# Designing a nanobody against a T9SS sorting domain

The target is a T9SS type A sorting domain-containing protein from Nitrosopumilales, possibly just one domain of it. The site is largely exposed β-strand, where aromatic and aliphatic side chains lie among polar and charged ones. A binder has to cover the nonpolar surface without stranding the charges beside it.

Target sequence: MRSRSAVIEAQFDNDKLILSGAVYKTLSFSEDLFIDIFDQRGNLVNEVALKDGASGHFSKVISQPFSPGVYVAQLEYHDLIVTDFFSVN

Starting nanobody: EVQLVESGGGLVQPGGSLRLSCAASDYTFSTYILGWYRQAPGKGREFVAAINYDGSTGYADSVKGRFTISRDNSKNTVYLQMNSLRAEDTAVYYCAALLLRRRADFYWGQGTQVTVSS

Modelled complex:
Amino acid sequence: MRSRSAVIEAQFDNDKLILSGAVYKTLSFSEDLFIDIFDQRGNLVNEVALKDGASGHFSKVISQPFSPGVYVAQLEYHDLIVTDFFSVN
Amino acid sequence: EVQLVESGGGLVQPGGSLRLSCAASDYTFSTYILGWYRQAPGKGREFVAAINYDGSTGYADSVKGRFTISRDNSKNTVYLQMNSLRAEDTAVYYCAALLLRRRADFYWGQGTQVTVSS
């Protein structure tokens, strides 16, 4: 069974994007983590910093307008890459 | 450079099914998000479906419940099963390999025509 170093979940509900998950890999506190939001054409439409960079659970609520469509939320840090898709109706 | 080759397009009646395949030449296949886009005459290229290496998927609302994306990393191939086809699904379908790092890098196939007509 493969272990993951992180997981991310993206849900869009009531005009808010809820980003949640966990980072299990030990990270340097001197570096921020970023969650990038791409639209279905590949444009970067937002970038959310997890300023404390520590391993553990996180939850962020993003209240911004999104056009209808499918999006990708991606957490990337060095060789750590995890994604989830969400839809805006 | 990733080389992508689509196949499986054709003419089908409304309500019919087709299965598209896309073979990739790059041995790093497992590191890409793979997807399908389509372009109807006179329109822009639009997203259809995508699948991550861990099997998570995303679909355009217009195809949810009718289309299924899948990948077989042992064959470097991504598939699109298209059921309950409608005239509005008529388009050239493009396979795409995506690397998302602050900006998107897209690699495209040549396209395969799908025509849904009675």

All structures here, and all gains, losses and ties, are computed rather than measured. Numbering runs sequentially along each chain, not by an antibody scheme. Each step makes substitutions in the template, the best binder so far.

## CDR3 and the charged residues

The first step, Arg101Ile, replaces a binder arginine that lies against target Glu76 and forms a salt bridge with it. The variant is predicted to lose affinity. It has no reliable pose, perhaps because isoleucine cannot pair with the carboxylate.

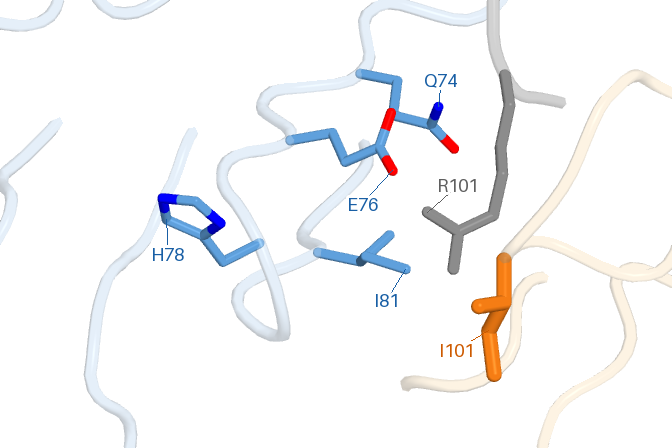
Arg101Ile laid onto the earlier pose near target Gln74, Glu76, His78 and Ile81, with the old side chain gray, the new one orange and target residues blue. In every panel, a dashed line is a polar contact in that particular model; the text follows the consensus of the predictions, so the two can differ.

In Gly58Leu/Leu100Arg/Arg102Lys, the original glycine grazes target Val70 and Phe85. The leucine rests on target Phe38 and Val72, its backbone hydrogen-bonded to target Gln74, and the arginine pairs with target Glu47. This variant should bind less tightly than the template. Its placement is uncertain, and no single substitution can be blamed.

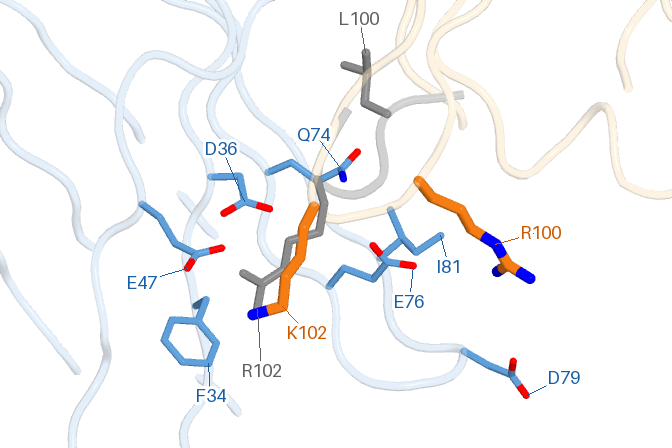
Leu100Arg and Arg102Lys with nearby target residues, including Asp36, Glu47, Gln74 and Glu76.

Phe106Pro removes a ring that covers target Arg41 and Gly42. With it, the binder is expected to bind less tightly. No dependable pose emerges; proline probably covers less of this target loop and may also distort CDR3.

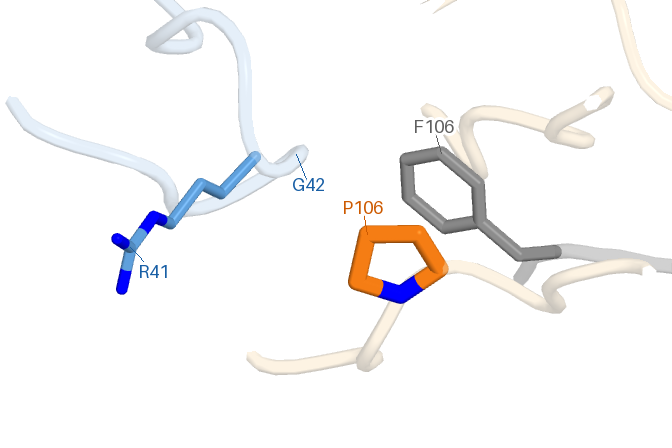
Phe106Pro beside target Arg41 and Gly42.

## The face around target Val72 and Phe85

Gly58Ala adds a methyl group where the binder only brushes target Val70 and Phe85. The variant gains predicted affinity and becomes the template. Alanine now packs against both residues, apparently filling a small hydrophobic gap. The gain comes even though the model loses the hydrogen bond from binder Lys64 to target Ser87 and the salt bridge from binder Arg101 to target Glu76.

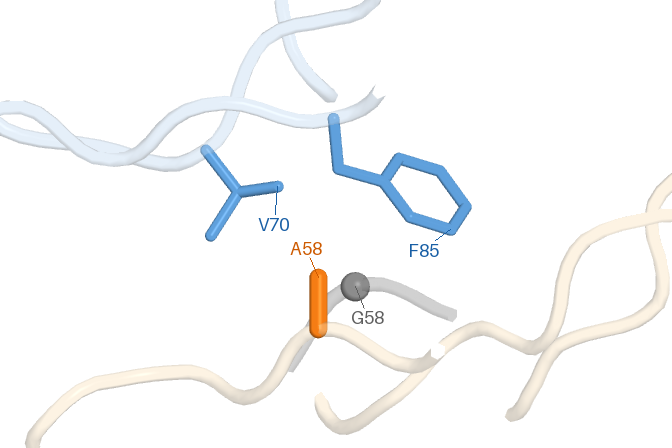
Gly58Ala with target Val70 and Phe85.

Ile33Leu/Ala50Ser/Thr57Ile alters the binder around target Phe85. Ile33 and Ala50 sit against that ring, Thr57 skims it, and Ile33 also meets target Val72. The variant should bind far less tightly than the template. It cannot be placed with confidence. Reshaped packing or a hydroxyl against the ring could be responsible.

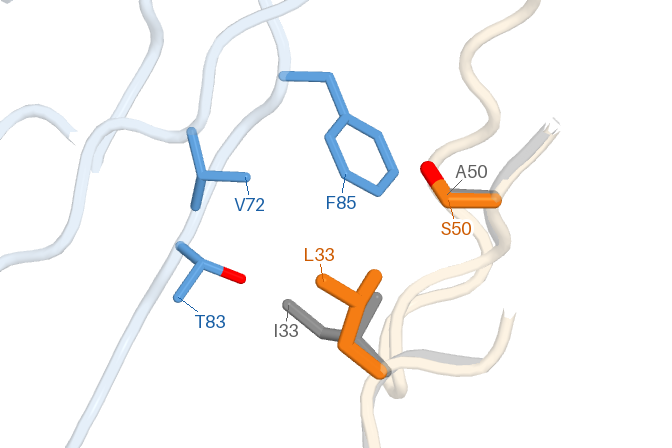
Ile33Leu and Ala50Ser laid onto the earlier pose, with target Val72, Thr83 and Phe85.

Thr31Asp puts a charge at a CDR1 position with no steady target contact. The binder is expected to bind less tightly. The aspartate finds no lasting partner either, so contacts do not explain the loss.

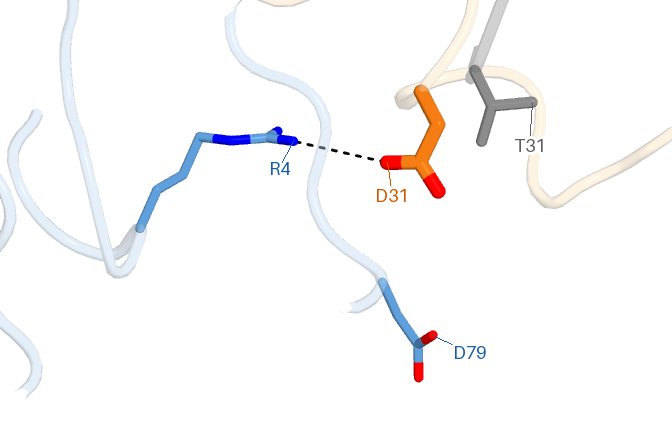
Thr31Asp with target Arg4 and Asp79.

Leu100Arg, now alone, replaces the leucine lying on target Phe38, Val72 and Gln74. The variant suffers a large loss of predicted affinity. Its pose is unreliable, which suggests that this mostly nonpolar patch tolerates a long, charged side chain poorly, despite the acids nearby.

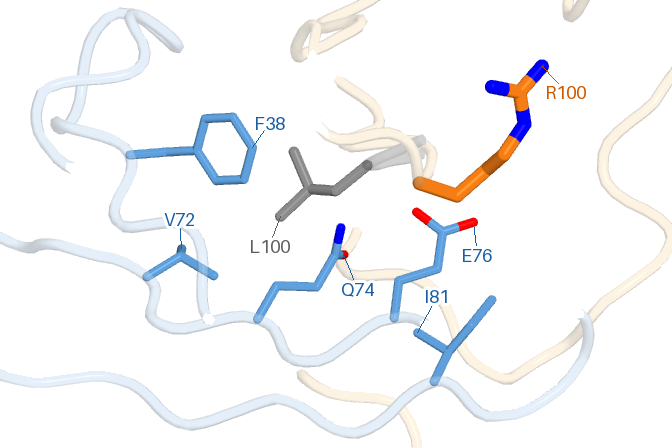
Leu100Arg with target Phe38, Val72, Gln74, Glu76 and Ile81.

Ser56Trp enlarges a CDR2 residue that just reaches target Phe85. This variant should bind about as well as the template, and is not kept. The indole packs on the target ring, and binder Asp54 gains a salt bridge to target Arg4. Added contact evidently need not bring a predicted benefit.

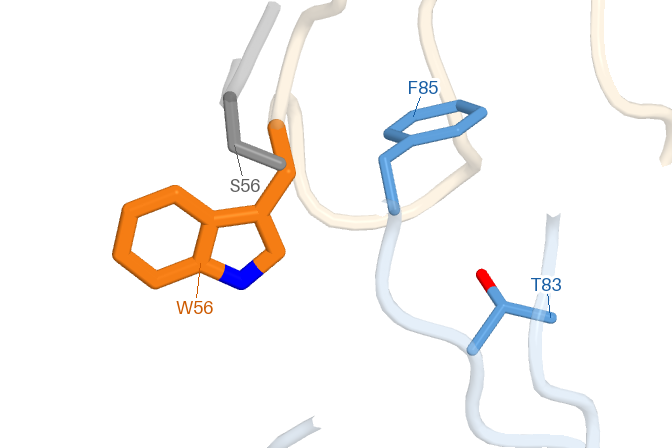
Ser56Trp with target Thr83 and Phe85.

Leu100Tyr offers an aromatic ring in place of the leucine on target Phe38, Val72 and Gln74. The binder is expected to bind less tightly. Tyrosine still lies against target Gln74, but loses the backbone hydrogen bond and the other packing. The patch seems to need leucine's shape as well as its nonpolar character.

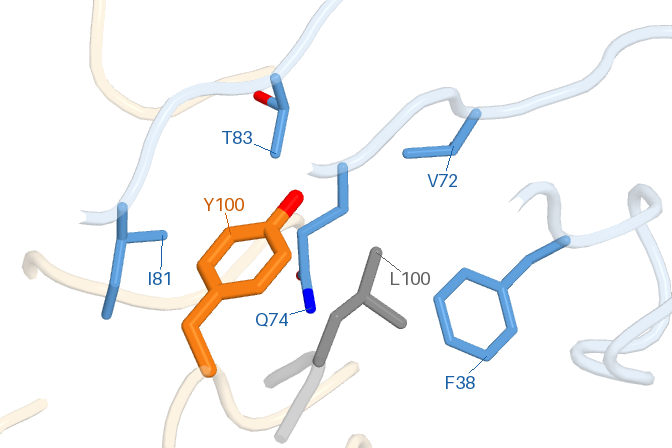
Leu100Tyr with target Phe38, Val72, Gln74, Ile81 and Thr83.

## CDR2 and CDR3 across the sheet

Tyr59Arg/Arg102Met/Arg103Tyr changes residues whose contacts in this template are light: Tyr59 with target Val70, Arg102 with target Asp36, Phe38 and Glu76, and Arg103 with target Phe38. The variant loses much of its predicted affinity. No convincing pose remains. Removing positive charge near the target's acids is one possible cause.

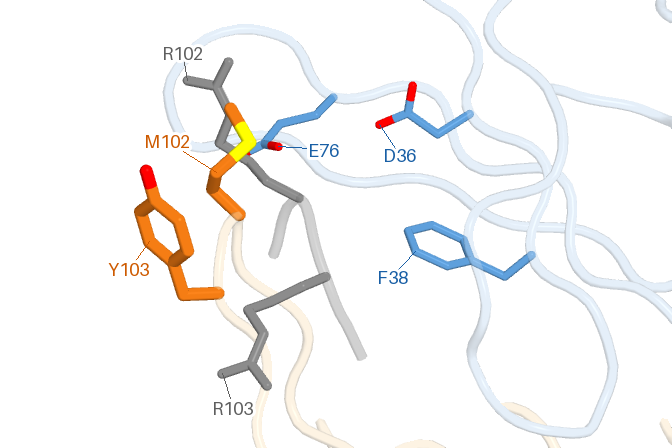
Arg102Met and Arg103Tyr laid onto the earlier pose, with target Asp36, Phe38 and Glu76.

In Asn52His/Ala104Asn/Phe106His, the original asparagine hydrogen-bonds to the side chain and backbone of target Thr83 and leans on target Phe85. Binder Ala104 and Phe106 cover target Gly42, with Phe106 also on target Arg41. The variant should bind far less tightly than the template. Its pose is unresolved; both hydrogen bonding and close packing may suffer.

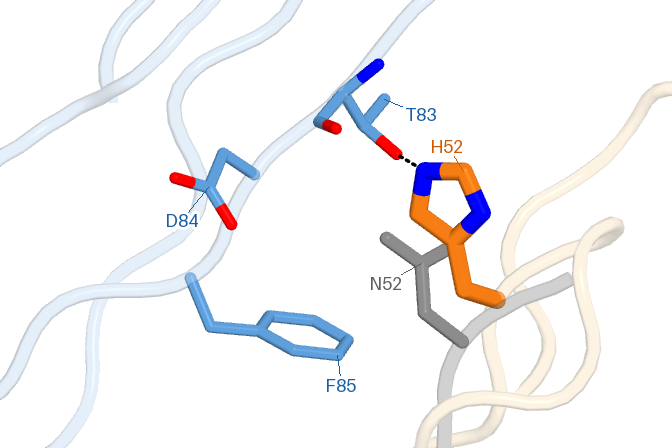
Asn52His with target Thr83, Asp84 and Phe85.

Leu98Ile changes a CDR3 residue that makes no steady target contact. The binder is expected to bind more tightly, and this becomes the template. Isoleucine also stays clear of the target, and binder Ile33 loses its packing on target Phe85. Contacts do not explain the gain, though β-branching might steady the loop.

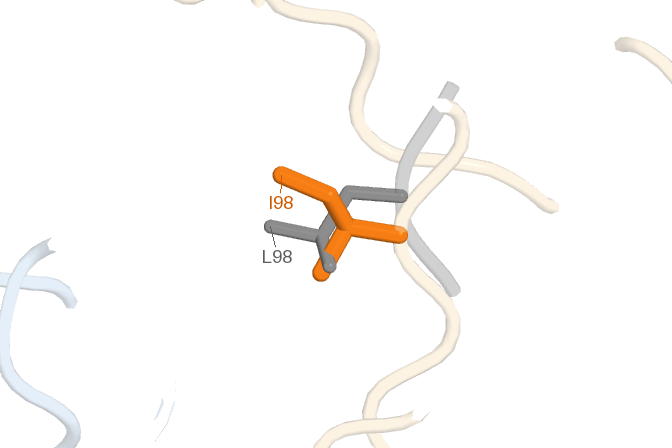
Leu98Ile, with no target residue close enough to be drawn.

Ile51Thr/Leu100Val/Arg101Lys shortens an isoleucine that grazes target Phe85, the leucine on target Phe38, Val72 and Gln74, and an arginine that here pairs with target Glu76 and rests on target Ile81. The variant's predicted affinity falls sharply. Threonine still grazes the ring, and binder Ile33 regains it. Valine keeps the backbone hydrogen bond but misses target Val72, while lysine retains only the packing on target Ile81. Binder Arg102 also loses salt bridges to target Asp36 and Glu47, and binder Tyr53 comes off target Thr83. Reduced reach in CDR3 is a plausible cause.

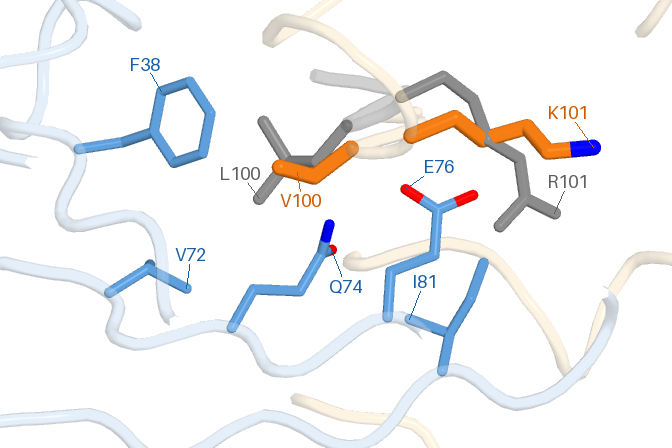
Leu100Val and Arg101Lys with target Phe38, Val72, Gln74, Glu76 and Ile81.

Tyr59Arg/Leu100Asn/Ala104Val replaces the tyrosine skimming target Val70, the leucine on target Phe38, Val72 and Gln74, and the alanine against target Phe38 and Gly42. The variant should bind far less tightly than the template. It has no trustworthy pose. An amide on the nonpolar patch or crowding by valine could each contribute.

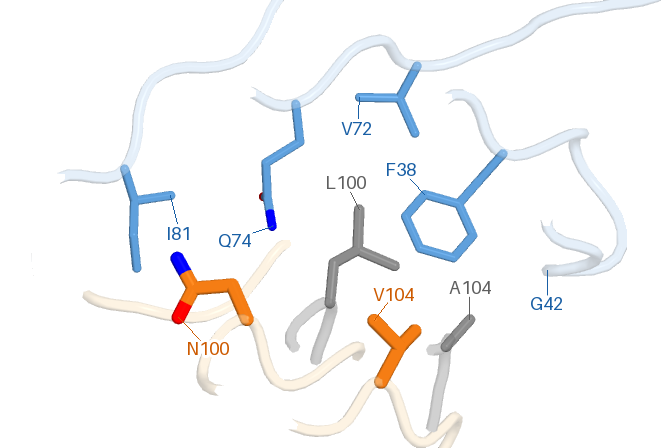
Leu100Asn and Ala104Val laid onto the earlier pose, with target Phe38, Gly42, Val72, Gln74 and Ile81.

Tyr53Arg/Leu100Glu/Arg102Asn changes that leucine again, along with a tyrosine that hydrogen-bonds to target Gln74 and rests on target Thr83, and the arginine paired with target Asp36 and Glu47. The binder is expected to bind much less tightly. The model cannot settle on a pose, possibly because CDR3 becomes less positive beside an acidic surface.

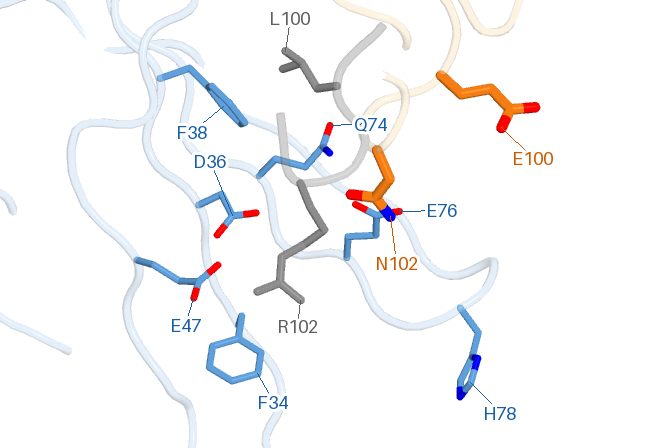
Leu100Glu and Arg102Asn laid onto the earlier pose, with target residues including Asp36, Phe38, Glu47 and Gln74.

## The CDR1 and CDR2 rim

Asp54Ala removes a carboxylate with no steady target partner in this template. The variant roughly keeps its predicted affinity and is not adopted. Alanine brushes target Met1 and Arg4, and binder Ile33 and Ser56 settle onto target Phe85. Meanwhile binder Tyr53 leaves target Thr83, and binder Arg102 loses target Asp36. These shifts may cancel.

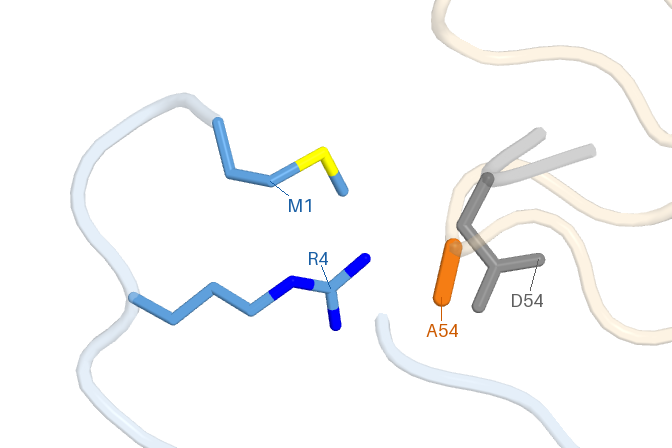
Asp54Ala with target Met1 and Arg4.

Phe29Leu/Thr31Asp/Asp54Ala combines substitutions at binder positions that all lack steady target contacts. The variant should bind more tightly than the template, and replaces it. Leu29 stays off the target, Asp31 grazes target Asp79 and Ile81, and Ala54 grazes target Arg4. Binder Ile33 gains packing on target Thr83 and Phe85, and binder Ser56 on target Phe85, while binder Tyr53 leaves target Thr83. The loops may seat better, but no substitution can take the credit: Thr31Asp alone was unfavorable in an earlier template, Asp54Ala was neutral, and Phe29Leu was never isolated.

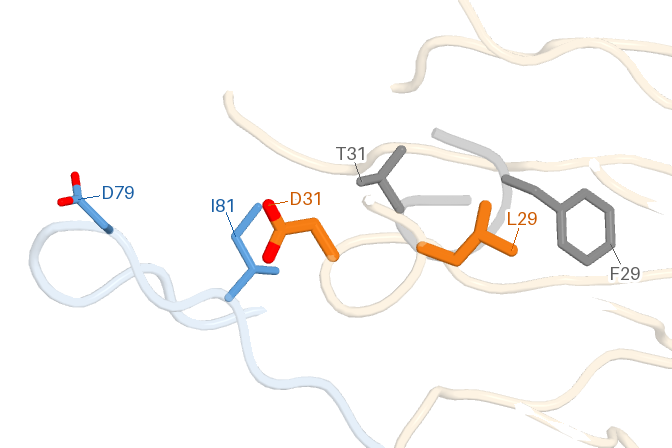
Thr31Asp and Phe29Leu with target Asp79 and Ile81.

## The interface as a whole

The best design carries Phe29Leu/Thr31Asp/Gly58Ala/Leu98Ile together with Asp54Ala. Its interface is confidently modelled, and it is predicted to bind far better than the start.

Final nanobody: EVQLVESGGGLVQPGGSLRLSCAASDYTLSDYILGWYRQAPGKGREFVAAINYAGSTAYADSVKGRFTISRDNSKNTVYLQMNSLRAEDTAVYYCAAILLRRRADFYWGQGTQVTVSS

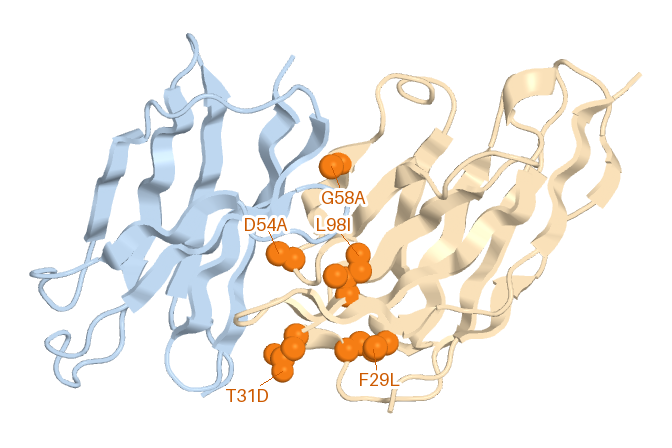
The whole final complex, target pale blue and binder pale orange, with side chains that differ from the start as orange spheres.

The predictions favor close, compact packing on target Val70, Val72 and Phe85, supplied by binder Ile33, Ala50 and Ala58. Alanine beats glycine at binder position 58, while tryptophan at 56 adds nothing. Binder Asn52 provides hydrogen bonds to target Thr83. In the binder's framework, Tyr37 and Phe47 hold target Gln40, though neither was varied.

In CDR3, the predictions favor leucine at 100 on target Phe38, Val72 and Gln74, and arginines at 101 and 102 facing target Glu76 and Glu47. They also favor keeping the small Ala104 and aromatic Phe106 over target Gly42, and isoleucine at 98, away from the target. The evidence for binder positions 33, 50, 52, 102 and 104 comes only from contacts and combined substitutions. The changes to avoid, on these predictions, are charge or aromatic bulk at binder position 100, loss of the arginine at 101, and proline at 106.